# A Minibinder Against a Bacillota ACT Domain-Containing Protein

The surface covered by the binder was a patch of β-strands and adjoining loops on an ACT domain-containing protein from Bacillota. It offered exposed backbone, hydrophobic side chains and charges of both signs.

Target sequence: MSIKQLSILIPNEKGALAEITETFCEANIDVRALSVSDTSEYGILRTVVDDAEKAVKCLEEKGIVAKQSDILAINPEDRRGSLTAIFKLLGENDINIDYIYSFVVRQNEAQYFVLKVDDIMKAEALLEKKGVEVIKSI

Starting design, an 81-residue minibinder: MNQEKLQEFRKFLFEKGRKHGISEAQIRVLFHDLVKTYEKNKGKGKEVAAEKMISVLEVALKDYGNEKDYLELKKLIEKLN

Predicted complex (target, then binder):
Amino acid sequence: MSIKQLSILIPNEKGALAEITETFCEANIDVRALSVSDTSEYGILRTVVDDAEKAVKCLEEKGIVAKQSDILAINPEDRRGSLTAIFKLLGENDINIDYIYSFVVRQNEAQYFVLKVDDIMKAEALLEKKGVEVIKSI
Amino acid sequence: MNQEKLQEFRKFLFEKGRKHGISEAQIRVLFHDLVKTYEKNKGKGKEVAAEKMISVLEVALKDYGNEKDYLELKKLIEKLN
Repeated sequence: MSIKQLSILIPNEKGALAEITETFCEANIDVRALSVSDTSEYGILRTVVDDAEKAVKCLEEKGIVAKQSDILAINPEDRRGSLTAIFKLLGENDINIDYIYSFVVRQNEAQYFVLKVDDIMKAEALLEKKGVEVIKSI
Repeated sequence: MNQEKLQEFRKFLFEKGRKHGISEAQIRVLFHDLVKTYEKNKGKGKEVAAEKMISVLEVALKDYGNEKDYLELKKLIEKLN
């Protein structure tokens, strides 16, 4: 079972992000992470929510299509070099990281990372073998 | 800008966008912004305008595209000159 990310193409207009987050708020959908890819003319909102299927349906009712993608979510140990070791492990095994973003879990201040990789099953297996916590639910 | 090639680019973009689960309205936003990027930069030369359009497109392709679609879209953009 993998964590789902939503990708949403948004216009470069005032209020575009607010419309989406307001839709989530009205539907009691908790946003766990988000990132906006920078463009001069449009944006891609990437978000991880607690109920991806519900979020897709709520957006569809507003005429907004969200694409679901499988992503790798990790909780590395809070010590210097932990993340670098993960990047080296993936790189040494020919796994590319397309992008990464992070969020802090408020309750325990843990820093989780979302990684989009080209071989998620291989990446999960490698990280679990090395004792890195791979998040299976949010 | 070559209007026949622009129509060809538009057709390909809409076809691939629909297959990747992007609504027609969202694809129209992307297409409009790509054309505006080209037009805004054509005073710097058509090659520069195409390069800027390609870089704006590349942002979306990290989430929606694959290498084959990217290469075809890039070729079509280069033909707009």

All structures and binding effects described here were computed with a model, not measured.

In the starting design, helix 2 of the binder lay against target L9, P11, E41 and Y42. On helix 3, V56, V59 and A60 gathered around target Y42, while D63 and Y64 reached the strands. Each candidate was made from, and compared with, the best design so far, called the template.

## The strand face around target R46

With D63→E, the binder's predicted hold on the target tightened. Both acids hydrogen-bonded to target S7, rested against I44 and formed a salt bridge with R46, although the glutamate lacked a backbone hydrogen bond to K67. The pose also shifted: binder H20 now bonded to target K67, binder S23 and Q26 met target E60, and Q26 left target L9. The extra methylene may have let the binder resettle while keeping its salt bridge. This candidate became the template.

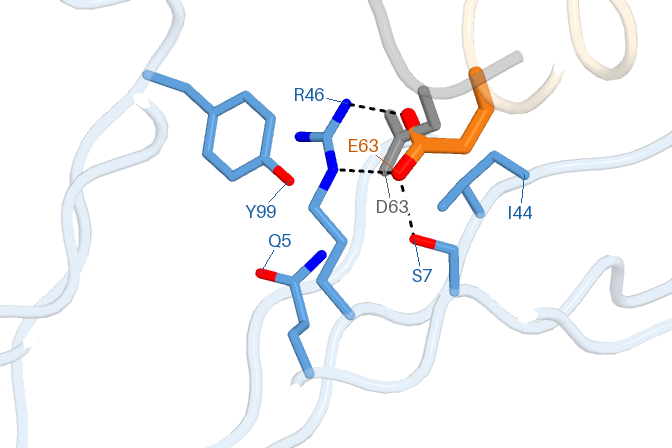
D63→E near target S7, I44 and R46, with the old side chain gray, the new one orange and target residues blue. Throughout, dashed lines are the polar contacts of just the one model drawn; the discussion ignores those that don't recur across predictions.

With E63→Q, the binder was expected to bind far less tightly. The model could not place it reliably, leaving its contacts unknown. Glutamine has nearly the shape of glutamate but no charge, so the salt bridge to target R46 was probably important. E63 stayed.

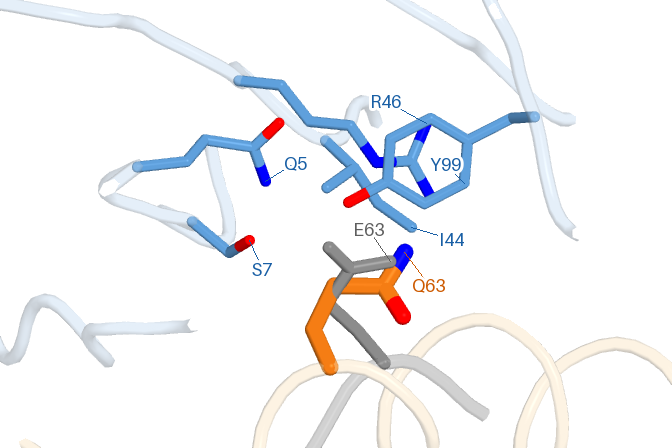
E63→Q beside target S7, I44 and R46.

## The target's Y42 region and E60 helix

V56→A was likely very detrimental to binding, relative to the template. This helix 3 valine had leaned on target E41 and Y42, and no dependable pose emerged for the alanine candidate. A lone methyl group presumably could not fill the same space, and the valine was retained.

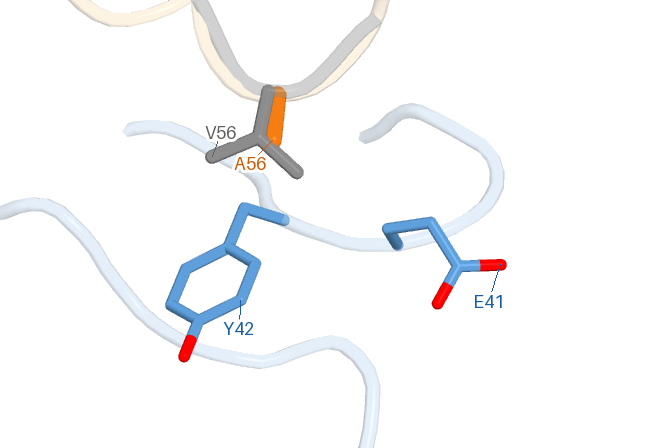
V56→A, laid onto the template's pose, with target E41 and Y42.

The A25→R candidate engaged the target less strongly in the model than the template did. On helix 2, A25 had sat against target E60, whereas arginine only grazed E60 and E61 and formed no salt bridge despite its complementary charge. Binder V59 gained contact with target L9 and Y42, but the edit was dropped.

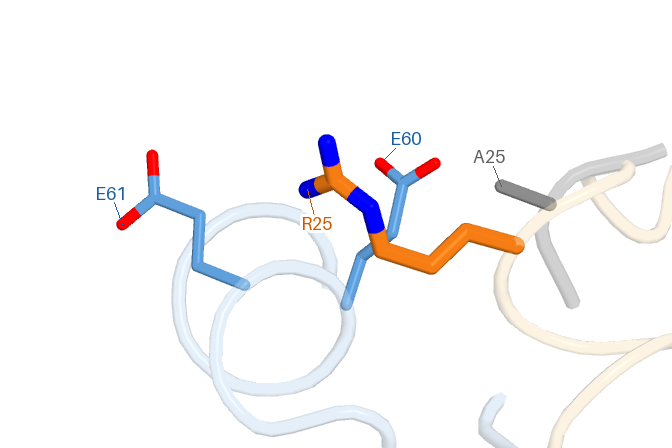
A25→R next to target E60 and E61.

With A25→K, the computed hold on the target loosened. The lysine candidate had no trustworthy pose to compare with alanine's fit against target E60. Long charged side chains are costly to immobilize and strip of water, which may have outweighed any attraction. The template was unchanged.

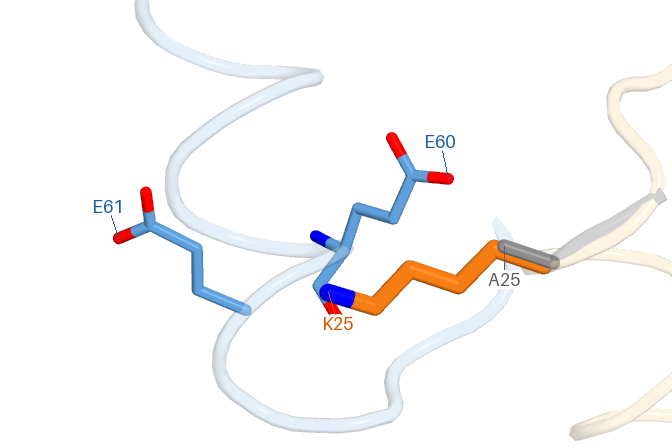
A25→K, superimposed on the template's pose, with target E60 and E61.

With A25→S, the binder was expected to bind less tightly. Serine replaced alanine's packing against target E60 with a hydrogen bond, which at an exposed site must compete with water. Taken with arginine and lysine, this suggested a preference for a small, nonpolar, helix-favoring residue, and A25 remained.

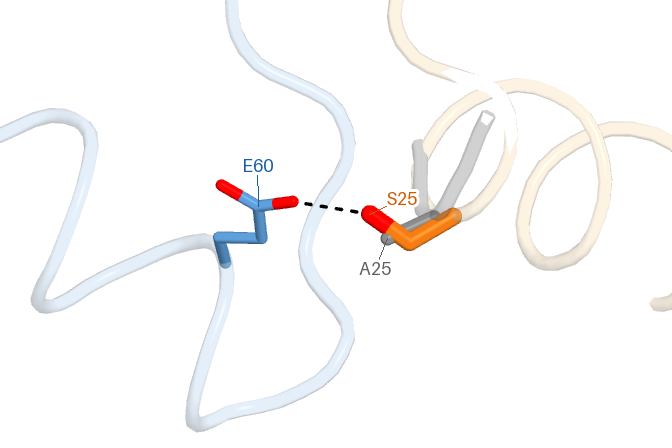
A25→S beside target E60.

V59→A was likely to be highly detrimental to binding. From helix 3, the valine had nestled against target T39, G43 and I44, while the alanine candidate could not be positioned with confidence. Trimming the branched side chain probably left that patch poorly filled. The edit was discarded.

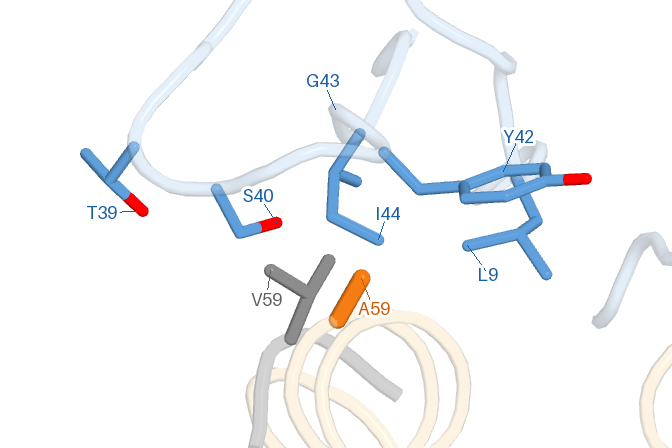
V59→A among target T39, Y42, G43 and I44.

## The flanks at target K67 and E41

The I22→L candidate was predicted to engage the target more strongly than the template did. In the binder's loop, isoleucine had only brushed target K67, but leucine settled against it. Moving the branch one carbon outward may have suited the hydrocarbon part of the lysine. L22 was carried forward.

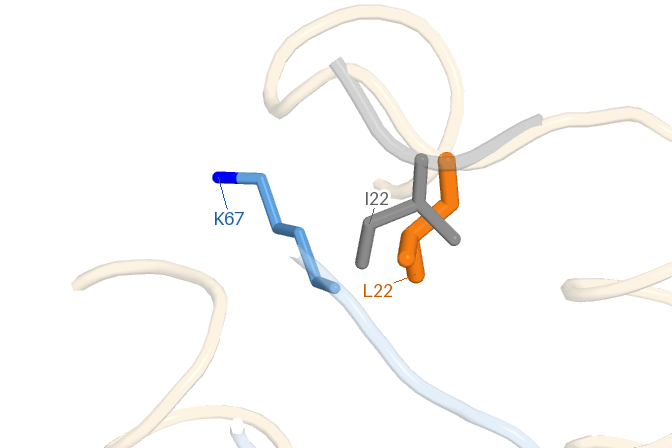
I22→L alongside target K67.

With A25→R + V56→K, the modelled hold loosened greatly. Binder A25 had touched target E60, and binder V56 had touched target E41 and Y42, but the new candidate had no reliable pose. Both edits exchanged compact nonpolar groups for long cations, and nearby acids apparently did not compensate. Arginine alone had been unfavorable on the preceding template, but lysine's share was not isolated. Neither was kept.

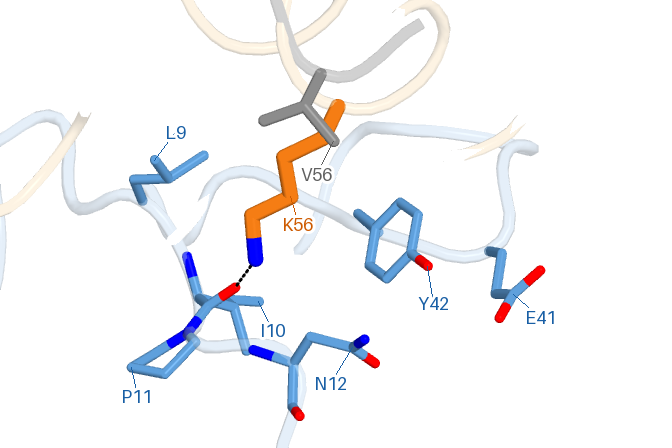
The V56→K edit near target P11, E41 and Y42.

With V29→A, the binder was expected to bind about as tightly as before. Alanine on helix 2 preserved valine's contacts with target G63 and V65, although binder V59 lost touch with target G43. The extra bulk seemed dispensable here, but with no clear gain the template stood.

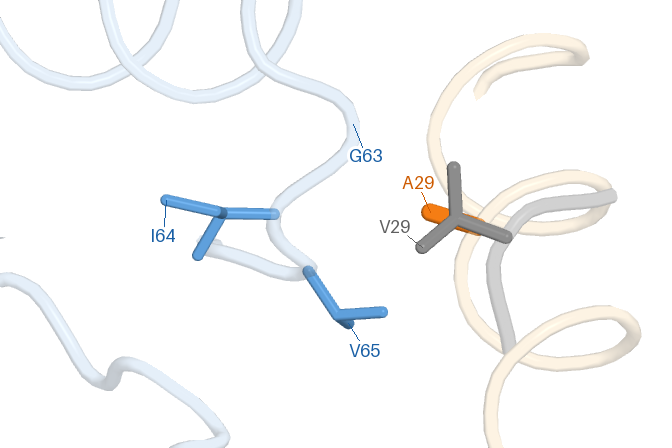
V29→A facing target G63, I64 and V65.

K52→F + S55→Y was likely very detrimental relative to the template. Phenylalanine still lay against target E41 but could not reproduce lysine's salt bridge, and tyrosine, like serine before it, merely skimmed that loop. Binder V56 also lost target E41, and binder V59 lost target T39. The missing charge, the added bulk or both could have been responsible. The pair was set aside.

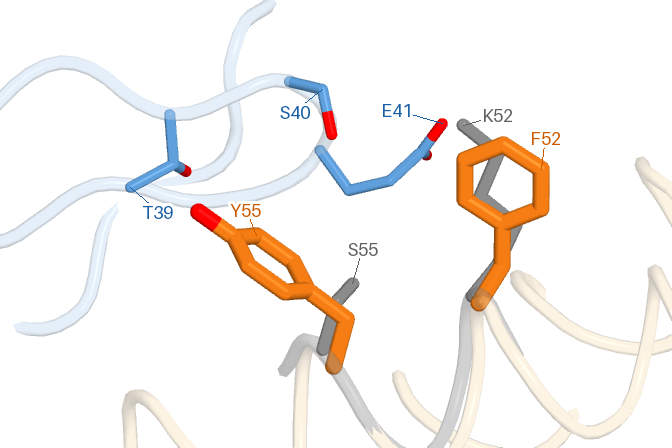
K52→F + S55→Y by target T39, S40 and E41.

## The target segment from G63 to K67

In the model, the V29→G + Y64→F candidate engaged the target far less strongly than the template did. Glycine scarcely reached target G63 and gave up V65. Phenylalanine packed more widely, adding target I8, L9, I44 and A66, but lost tyrosine's hydrogen bonds to the backbone of target S7 and L9. Nearby contacts rearranged too, with binder H20 and L22 releasing target K67 and binder S23 releasing target E60. Either the missing hydroxyl or glycine's tendency to destabilize helices might explain the result, and neither edit was adopted.

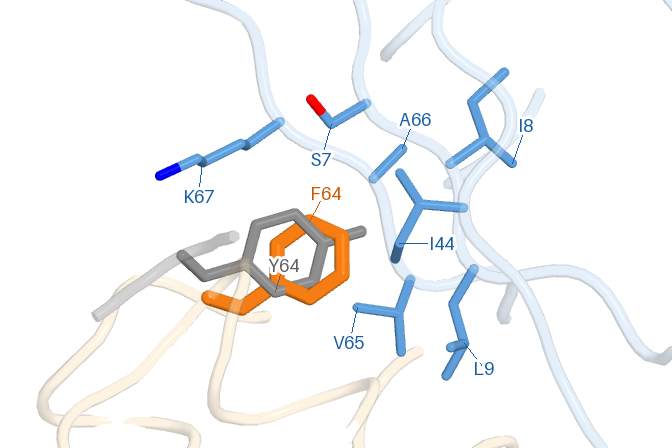
The Y64→F edit amid target S7, L9, I44, V65 and K67.

With Q26→S + V29→A, the predicted hold tightened. Serine kept glutamine's hydrogen bond to the backbone of target A66, exchanged packing on E60 for a hydrogen bond, and came up against V65. Alanine touched target I64 as well as G63 and V65. Smaller side chains may have let helix 2 fit more snugly. Since V29→A alone had been neutral on the same template, serine seemed to matter, whether by itself or together with alanine. Both entered the template.

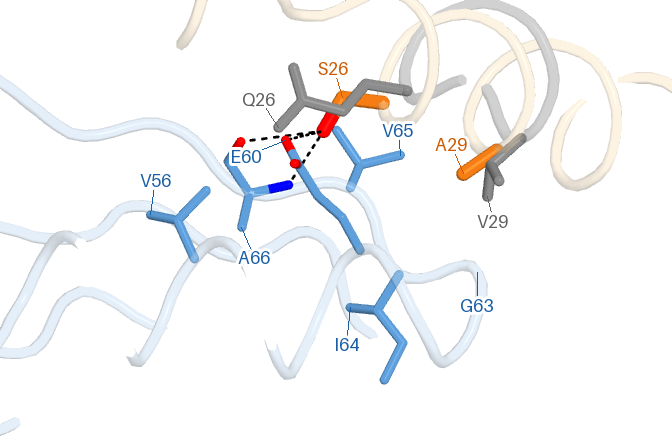
Q26→S + V29→A with target E60 and G63 through A66.

## Behind and around the contact surface

With L61→M, the binder was expected to bind more tightly. Neither side chain made lasting contact with the target from this helix 3 position, so the contacts did not explain the gain. An effect on the binder's own packing was possible. M61 was carried forward.

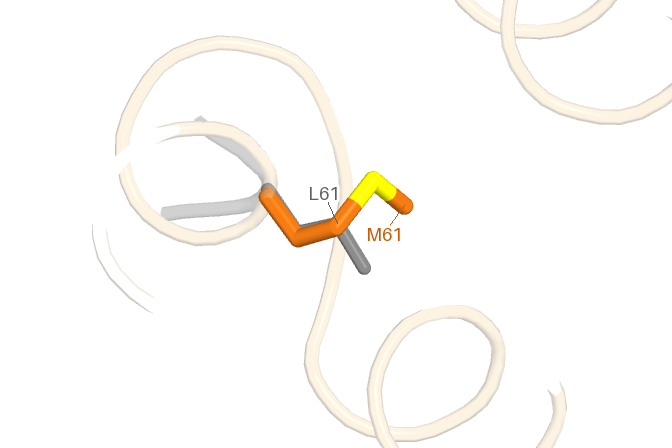
L61→M, with no target residue close enough to be drawn.

S23→H was likely neutral for binding, relative to the template. Histidine maintained the loop's hydrogen bond to target E60 and added packing against it, to no evident benefit. A hydrogen-bonding group was perhaps all this position needed, and serine stayed.

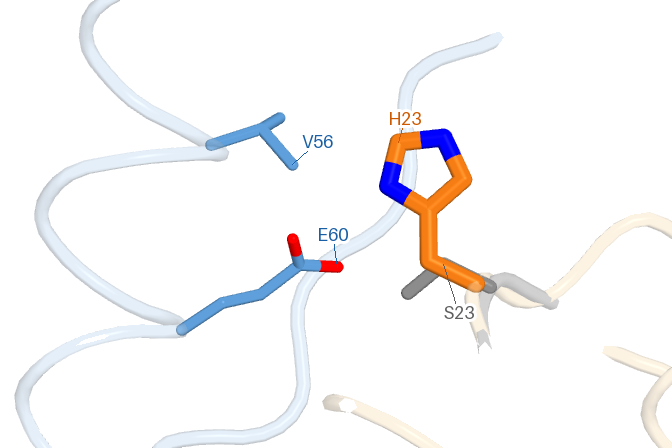
S23→H near the target's V56 and E60.

The T37→E candidate was computed to engage the target about as strongly as the template did. Like threonine, glutamate touched target E41, but it brought like charges together. Binder D33 also lost its hydrogen bond to target Y42, and binder V56 its contact with target E41. The contacts did not explain why this was tolerated. The template kept T37.

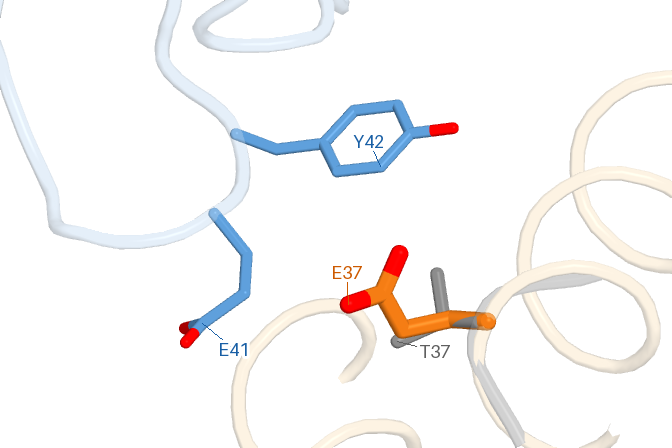
T37→E beside target E41 and Y42.

## The whole interface

The best design carried I22→L + Q26→S + V29→A + L61→M + D63→E. It was predicted to bind far better than the starting design, with a confidently modelled interface.

Final sequence: MNQEKLQEFRKFLFEKGRKHGLSEASIRALFHDLVKTYEKNKGKGKEVAAEKMISVLEVAMKEYGNEKDYLELKKLIEKLN

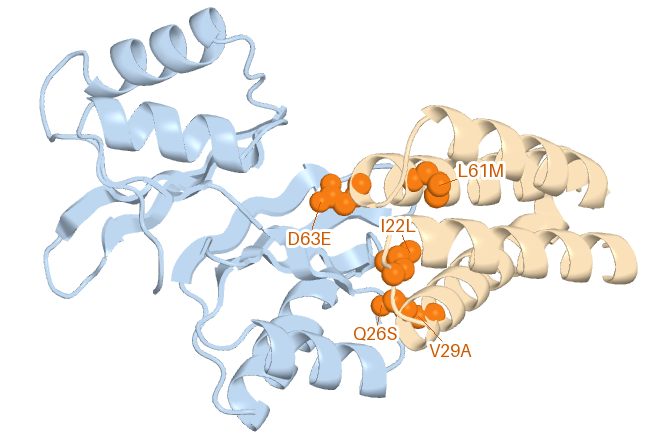
The final complex, with the target pale blue, the binder pale orange and side chains that differ from the start as orange spheres.

On helix 3, the predictions favored a glutamate at binder position 63 to pair with target R46, and valine-sized hydrophobic groups at 56 and 59 to cover the target from T39 to I44. They also supported keeping binder K52 opposite target E41 and binder Y64 bonded to the strand backbone, although each was changed only as part of a pair. Methionine was preferred to leucine at 61, for reasons that remained unclear.

Across the binder's loop and helix 2, the predictions favored leucine at 22 against target K67, a hydrogen-bond donor at 23 for target E60, and a face of small residues: alanine at 25, and serine at 26 together with alanine at 29. They argued against neutralizing position 63, shrinking 56 or 59, introducing aromatics together at 52 and 55, combining glycine at 29 with phenylalanine at 64, or placing a long cation at 25 simply because the target was acidic nearby.